# Designing an antibody Fv against PtsN

This site on PtsN, the PTS IIA-like nitrogen regulatory protein of Gammaproteobacteria, mixes acidic and basic side chains with exposed hydrophobic ones across helices, strands and loops. A binder must cover the nonpolar surface while leaving nearby charged and polar groups either a partner or access to water.

Target sequence: MKLANLLSPDCTICAAPGNSKKNILEQISVLAANKISTSSAKELLNDLIDREKLSSTGIGKGIAIPHSKIDNTEQPVAVLITTDKAVDFDAIDNKPVDIFFALFVPEDSCQQHLETLASVAKYFSDKDNSKNVRRCTSADQLYRLVANG

Starting Fv: VH: DVQLQESGPSLVKPSQTLSLTCSVTGDSITSDKWSWIRKFPGNRLEYMGYVSYSGRTDYNPSLKSRISITRDTSKNQYYLDLNSVTTEDTATYYCANYALDYWGQGTLVTVSA VL: DIVLTQSPATLSVTPGNSVSLSCRASQSVFFYLHWYQQKSHESPRLLIKAARQRMSGIPSRFSGSGSGTDFTLSINSVETEDFGMYFCQQFELDFFTFGGGTKLEIK

The two are predicted to dock like this:
Amino acid sequence: MKLANLLSPDCTICAAPGNSKKNILEQISVLAANKISTSSAKELLNDLIDREKLSSTGIGKGIAIPHSKIDNTEQPVAVLITTDKAVDFDAIDNKPVDIFFALFVPEDSCQQHLETLASVAKYFSDKDNSKNVRRCTSADQLYRLVANG
Amino acid sequence: DVQLQESGPSLVKPSQTLSLTCSVTGDSITSDKWSWIRKFPGNRLEYMGYVSYSGRTDYNPSLKSRISITRDTSKNQYYLDLNSVTTEDTATYYCANYALDYWGQGTLVTVSA
Amino acid sequence: DIVLTQSPATLSVTPGNSVSLSCRASQSVFFYLHWYQQKSHESPRLLIKAARQRMSGIPSRFSGSGSGTDFTLSINSVETEDFGMYFCQQFELDFFTFGGGTKLEIK
């Protein structure tokens, strides 16, 4: 799956305030709610928190891939946020996270969902890609970098 | 800490509805999603489904036509109803939180004529 | 639907020896697999989250490894309190599913 098909400029934030795990999930949920008509921002936030309770979506090297399911009438939505400082996110390597790629997919697309998460994890775990992502200074720059990679 | 306890009948006749209660203490039932799991003779575990904060449910497809999970936030309890049971529904039933890191003690329900 | 196959079904071991328990998924689950222990007359206990994150209070002799389709729970220097059932569980594809279990018993 191509990242450009999932991400939009209005769901991309560069250098967002890195306050807390819950705050980042709130920011993700607010952006996603603009694209998801069947769920409120609060409902999306609760779904992300519930997924984190199963295991942290922080996969190491400062990267997290928060995700949850949405109504089958919706289209997939991605949210990309980099933060101005890394956030404690209970990641598997115990390091804080500054790159967040969130994914909301319809329930009946679950298998394609995991393939997409694996591709996203691979992209951001690449040392050159993550270096370039962290150097971005604007949302437009960040969007173009990731959407064309 | 969160504690969960199952209650209900230990014997149910075929074709009847199996009804169980989970009482939750140490946390509000509105702070999590809440699960039912069963363990068959022979040690096979099956996740049955959950009820969410808002009362939305998600059920195992194999049970979807027969299962209902509900809650009562004023009593801090949630419930399992399994309709039209057969002897193959004999199992130990557990309630648990969504992350499955807090479990009740389990209750054996036998379905027998 | 996803099938988790645990092997061996029964593993007999003398205390002090080390063992490895296998869980194989019918399709990739990334890291999203838990390990549980269930002793006689007890509820399941979460040991390892997400393939390798040991839960607080779990002895260091327990460790998990693997990703994708092949996962291992290792117990170094098995102690008498370790005997019981061990289950793997995936939590990402469709609906939560459990493996068939491995019984760890004294030789």

Residues are numbered sequentially along each chain, not by an antibody numbering scheme. Every structure here is computed, and every binding outcome is a prediction rather than a measurement. Each trial modifies the working design, meaning the best design so far, and is compared with it.

Trial 1. Light-chain H34Q sharply decreases predicted affinity. The histidine hydrogen-bonds to the backbone of target L54, whereas glutamine only grazes that residue. Light-chain Y32 and E92 also lose their packing against target H67, although new contacts form elsewhere. Glutamine can make hydrogen bonds too, so the ring's shape may be what suits this position. The starting Fv remains the working design.

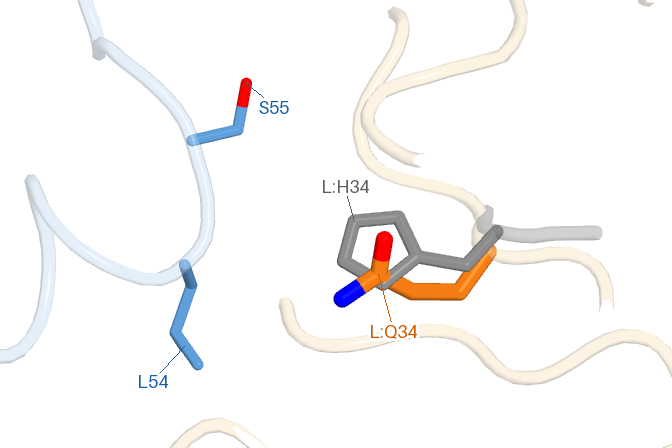
Light-chain H34Q beside target L54 and S55, with the old side chain in gray, the new one in orange and target residues in blue. Here and below, any dashes link polar atoms that lie close in one sampled model; the text follows the consensus of the predictions, so the two can differ.

Trial 2. Heavy-chain K33R and light-chain F31H together are predicted to improve binding. In CDR-H1, lysine forms a salt bridge with target D50, while arginine's broader charged group reaches both D47 and D50. In CDR-L1, histidine rests against target I92, where phenylalanine has no steady contact. Either change could account for the gain, and both are carried forward.

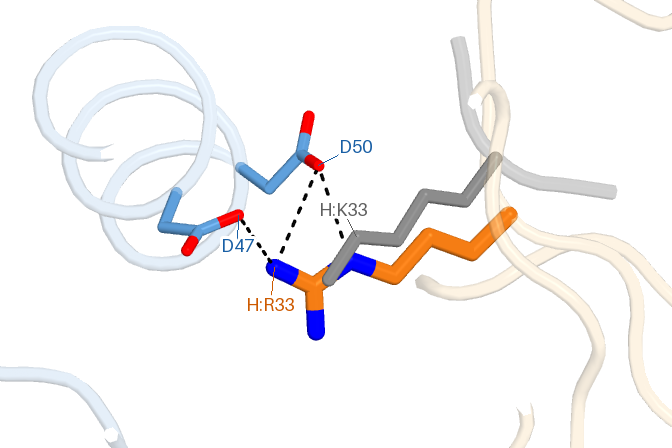
Heavy-chain K33R with target D47 and D50.

Trial 3. With heavy-chain S54T and light-chain F91D, D94E and F95Q, predicted affinity increases. In CDR-L3, F91 lies against target R51, L54 and S55, and the smaller aspartate keeps only L54. E94 preserves a salt bridge to target K69, while Q95 trades packing on target C110 for glancing contacts. Heavy-chain position 54 has no steady contact in either form. Elsewhere, light-chain K49 gains a hydrogen bond to the backbone of target K53, and light-chain H34 loses its bond to target L54, so that bond appears dispensable here. The contacts do not clearly explain the gain. All four changes are kept.

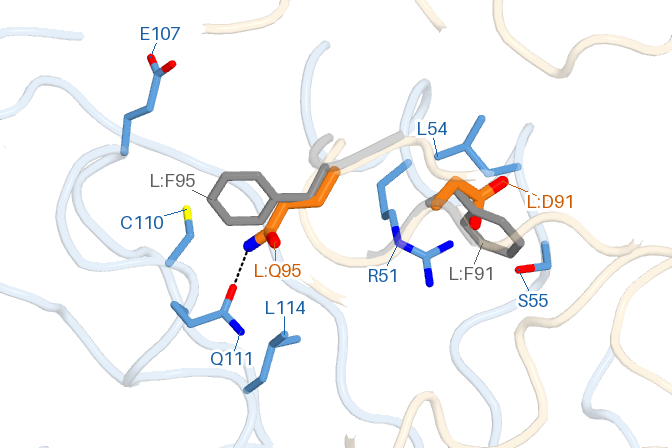
Light-chain F91D and F95Q with target R51, L54, S55, C110, Q111 and L114.

Trial 4. Combining heavy-chain R56Y and Y98V with light-chain F30S and A50L is predicted to impair binding severely. Heavy-chain position 56 loses its salt bridge to target D47, and position 98 its packing on target D50 and L54. Light-chain F30 covers target I65, L117, A118 and A121, but serine merely brushes a different patch, because the Fv now adopts another pose. Light-chain L50 finds no steady partner. Removing several anchors at once probably undermines the original pose, and the changes are dropped.

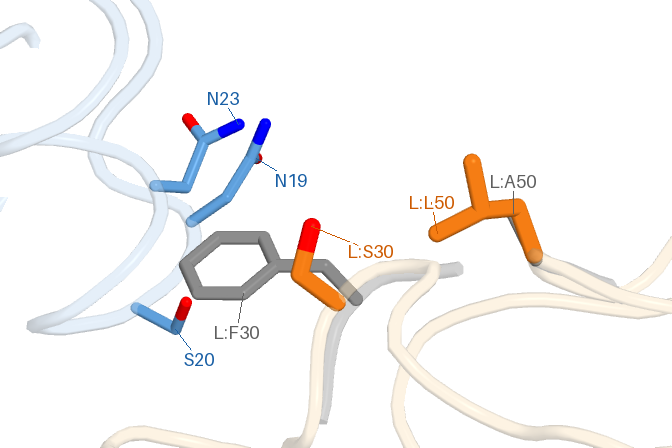
Light-chain F30S and A50L with target N19, S20 and N23, the old binder laid onto the new pose.

Trial 5. Heavy-chain A99L decreases predicted affinity. This CDR-H3 alanine sits against target L54, and leucine extends the contact to K53, while light-chain Q53 loses target I92. The contacts offer no clear cause, though the extra bulk may nudge the neighboring loops. Alanine stays.

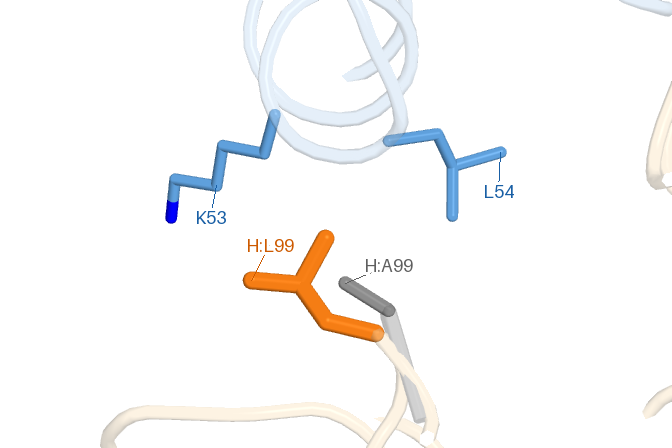
Heavy-chain A99L with target K53 and L54.

Trial 6. Predicted affinity decreases greatly with heavy-chain Y53A, D58N and Y98L plus light-chain Q27E. On the heavy chain, A53 gives up a faint contact with target N46, N58 loses the salt bridge to target K69, and L98 holds target L54 but not D50. Light-chain E27 gains a hydrogen bond to target Q111 but brings a negative charge near target E115. Lost packing and charge repulsion are both plausible causes, and none of the changes is kept.

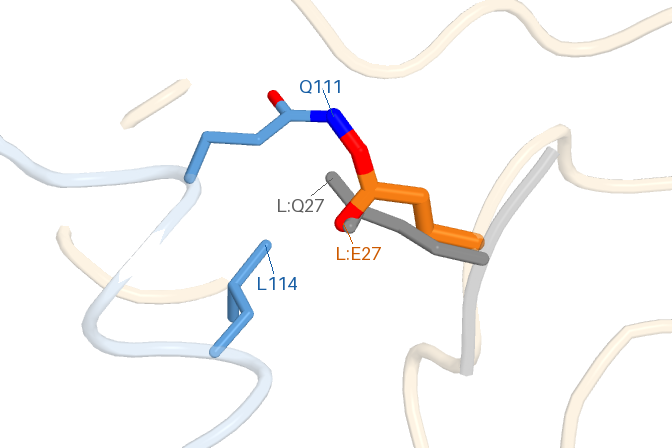
Light-chain Q27E with target Q111 and L114.

Trial 7. Light-chain Y32F is predicted to improve binding. The CDR-L1 tyrosine touches target S55 and hydrogen-bonds to the backbone of S56. Without its hydroxyl, the ring settles against target T57, I65 and H67, and light-chain H31 takes over the backbone bond. Light-chain F30 and L93 also add contacts with target I59 and L117, respectively. The hydroxyl probably holds the ring away from a better, less polar seat. F32 joins the working design.

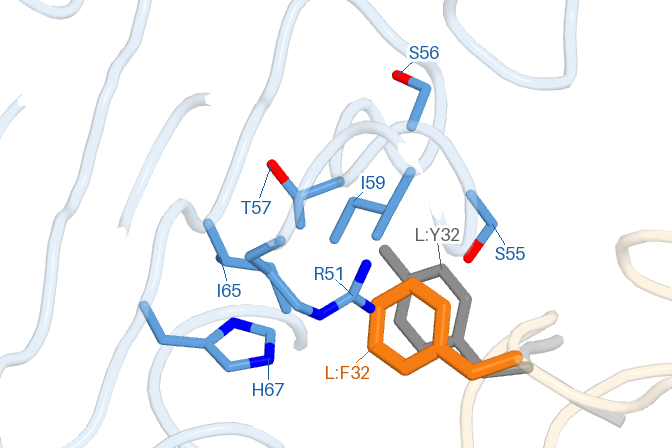
Light-chain Y32F with target S55, S56, T57, I59, I65 and H67.

Trial 8. Heavy-chain D58N leaves predicted affinity about the same. In CDR-H2, a salt bridge to target K69 becomes a hydrogen bond, but a negative charge near target E107 also disappears, and the effects may cancel. This suggests that D58N alone does not explain trial 6. The working design retains aspartate.

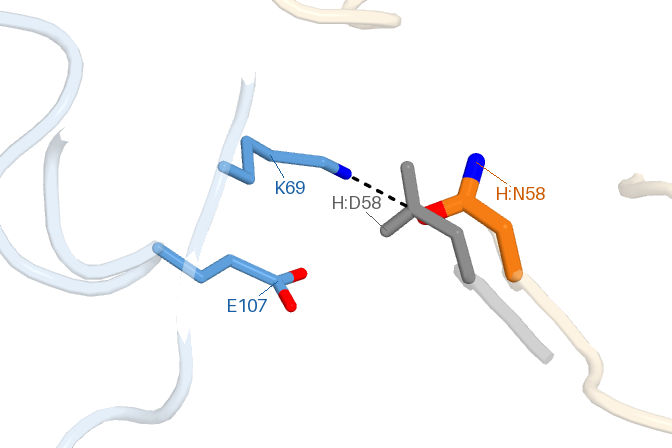
Heavy-chain D58N with target K69 and E107.

Trial 9. Light-chain F30Y, F32Y, L93V and Q95S together bring a large decrease in predicted affinity. In the working design, the two rings and the leucine cover a surface that includes target I59, I65, H67, L114 and L117, while the glutamine hydrogen-bonds to target Q111. The variant cannot be placed reliably on the target, so its contacts are unknown. Added hydroxyls and shorter side chains may both fit this surface poorly. The set is discarded.

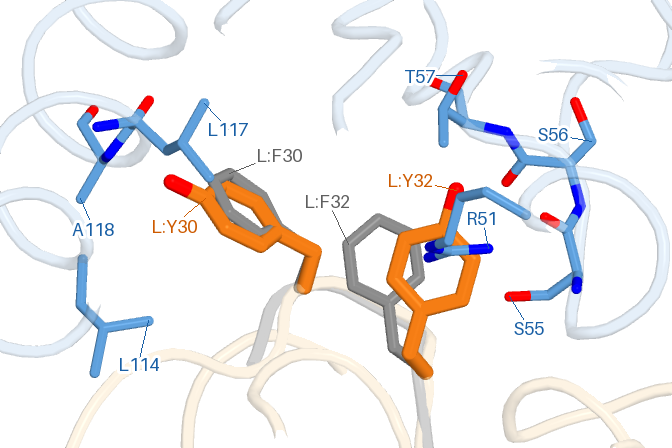
Light-chain F32Y and F30Y, the variant laid onto the earlier design's pose, with target R51, S55, S56, T57, L114, L117 and A118.

Trial 10. Light-chain E94D makes little difference to predicted binding. Both acids lie against target K69, so side-chain length seems unimportant here. Elsewhere, some hydrogen bonds appear and some hydrophobic contacts vanish. Glutamate stays.

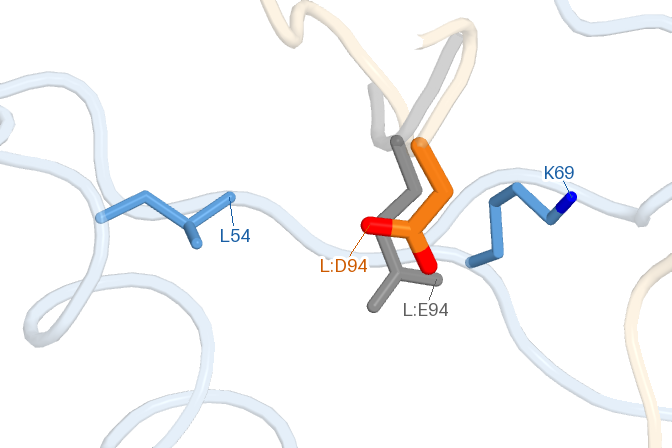
Light-chain E94D with target L54 and K69.

Trial 11. Pairing light-chain F30I with L93Y is predicted to impair binding. Isoleucine keeps target L117 and adds A118, but gives up the phenylalanine's contacts with I59, I65 and A121. Tyrosine retains the leucine's partners and adds target V105 and H113. Its wider reach may fail to make up for the lost ring, or may itself cause crowding; the trial cannot distinguish these. Neither change is kept.

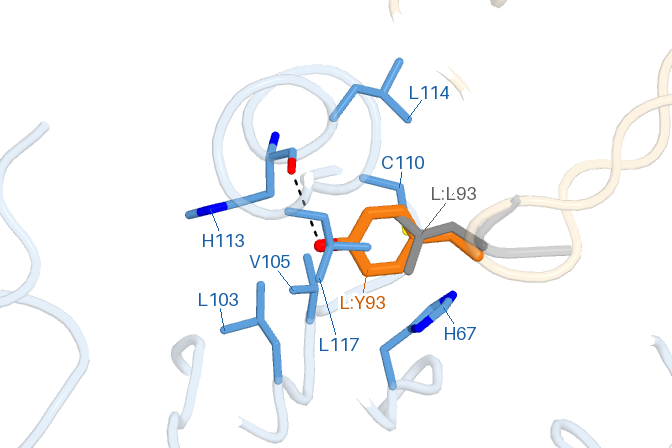
Light-chain L93Y with target H67, V105, C110, H113, L114 and L117.

Trial 12. With heavy-chain Y98F, predicted affinity is essentially unchanged. Either CDR-H3 ring rests on target D50 and L54, which suggests that the hydroxyl contributes little. The working design keeps tyrosine.

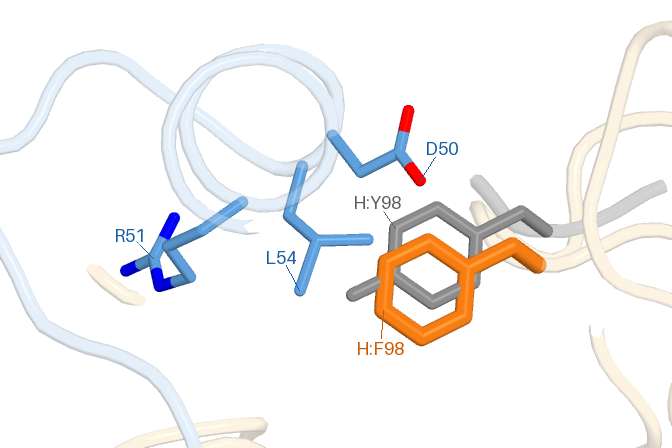
Heavy-chain Y98F with target D50, R51 and L54.

Trial 13. Heavy-chain R33Y holds predicted affinity roughly level. Arginine's salt bridges to target D47 and D50 give way to a hydrogen bond to D50, with packing there preserved. Heavy-chain Y53 also replaces Y98 against that aspartate. A neutral hydrogen-bond donor can apparently stand in for the positive charge. Arginine is retained.

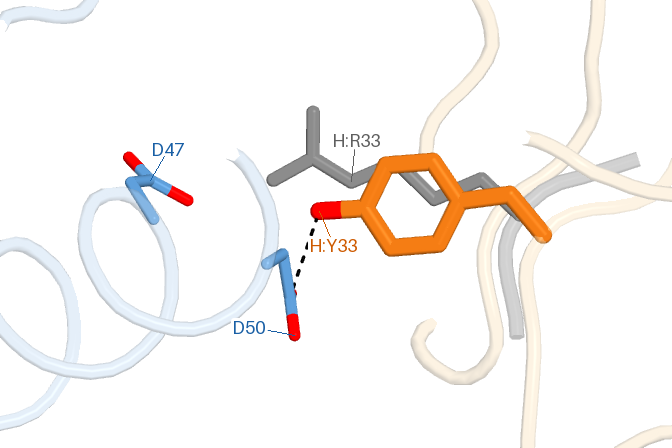
Heavy-chain R33Y with target D47 and D50.

Trial 14. Heavy-chain Y98H with light-chain F32Q, K49M and E94D is predicted to impair binding greatly. Heavy-chain H98 keeps target L54 but loses D50. On the light chain, Q32 leaves target T57, I65 and H67 for R51 and S55, framework M49 touches target S55 instead of bonding to the backbone of K53, and D94 only skims target L54 and K69. Since E94D alone is neutral, the other changes or their combination are the likelier cause. The working design stands.

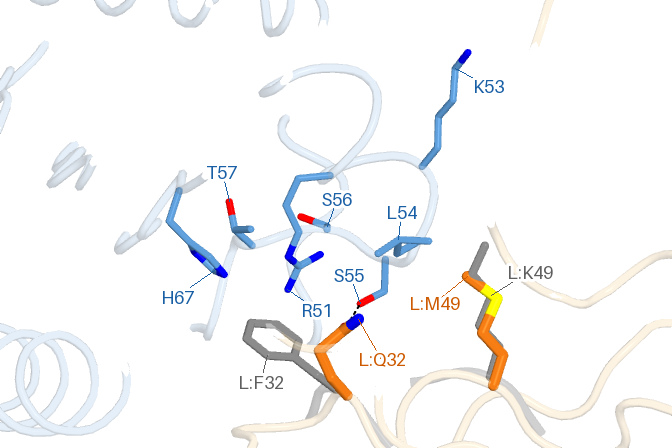
Light-chain F32Q and K49M with target R51, K53, S55, T57 and H67.

Trial 15. With heavy-chain R33W, D58Y and Y59T plus light-chain F30Y, predicted affinity decreases steeply. Heavy-chain W33 and Y58 replace salt bridges to target D47, D50 and K69 with packing and hydrogen bonds, while T59 just reaches target E107. Light-chain Y30 keeps target I59, I65 and A121 but loses L117. Removing either charge alone is tolerated in trials 8 and 13, so the cause may be their joint loss, the added bulk or a hydroxyl on hydrophobic surface. These changes are not adopted.

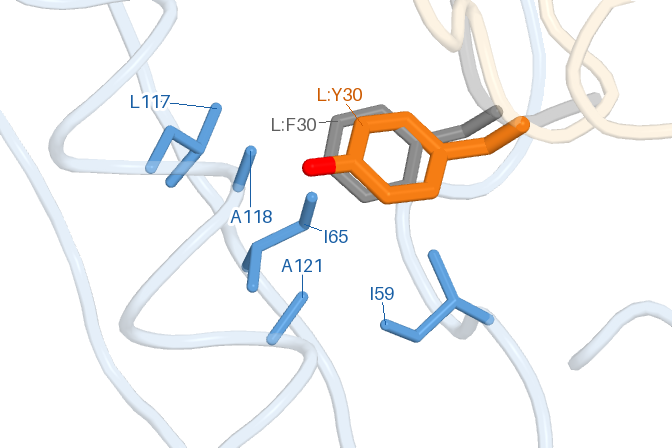
Light-chain F30Y with target I59, I65, L117, A118 and A121.

The best design overall comes from trial 7 and is predicted to bind far better than the starting Fv. It carries heavy-chain K33R and S54T, and light-chain F31H, Y32F, F91D, D94E and F95Q.

Final Fv: VH: DVQLQESGPSLVKPSQTLSLTCSVTGDSITSDRWSWIRKFPGNRLEYMGYVSYTGRTDYNPSLKSRISITRDTSKNQYYLDLNSVTTEDTATYYCANYALDYWGQGTLVTVSA VL: DIVLTQSPATLSVTPGNSVSLSCRASQSVFHFLHWYQQKSHESPRLLIKAARQRMSGIPSRFSGSGSGTDFTLSINSVETEDFGMYFCQQDELEQFTFGGGTKLEIK

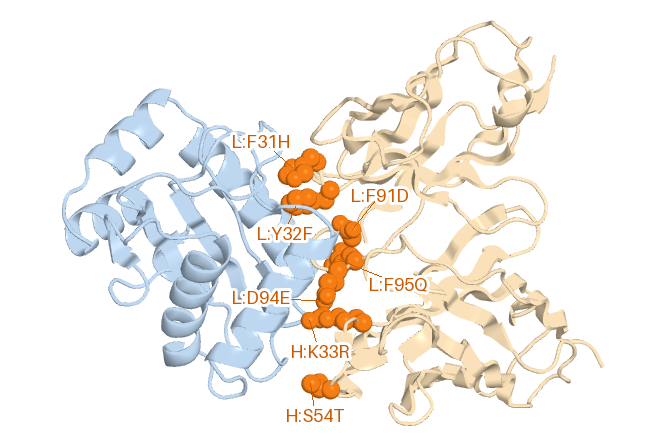
The final complex, with the target in pale blue, the binder in pale orange and side chains that differ from the start as orange spheres.

Against PtsN, the predictions favor nonpolar light-chain side chains over the surface around target I59, I65, H67, L114 and L117: phenylalanine at positions 30 and 32, and leucine at 93. The evidence is most direct at 32, since the other two are altered only in combinations. Alongside them, light-chain H31 and K49 donate hydrogen bonds to the target backbone, histidine is favored over glutamine at light-chain 34, and either acid serves at light-chain 94.

On the heavy chain, the favored designs meet target D47 and D50 with arginine at 56 and arginine or tyrosine at 33. They place tyrosine or phenylalanine at 98 against target D50 and L54, and aspartate or asparagine at 58 beside target K69. The predictions argue against replacing heavy-chain A99 with the bulkier leucine, restoring the hydroxyl at light-chain 32, or stripping several aromatic and charged contacts at once.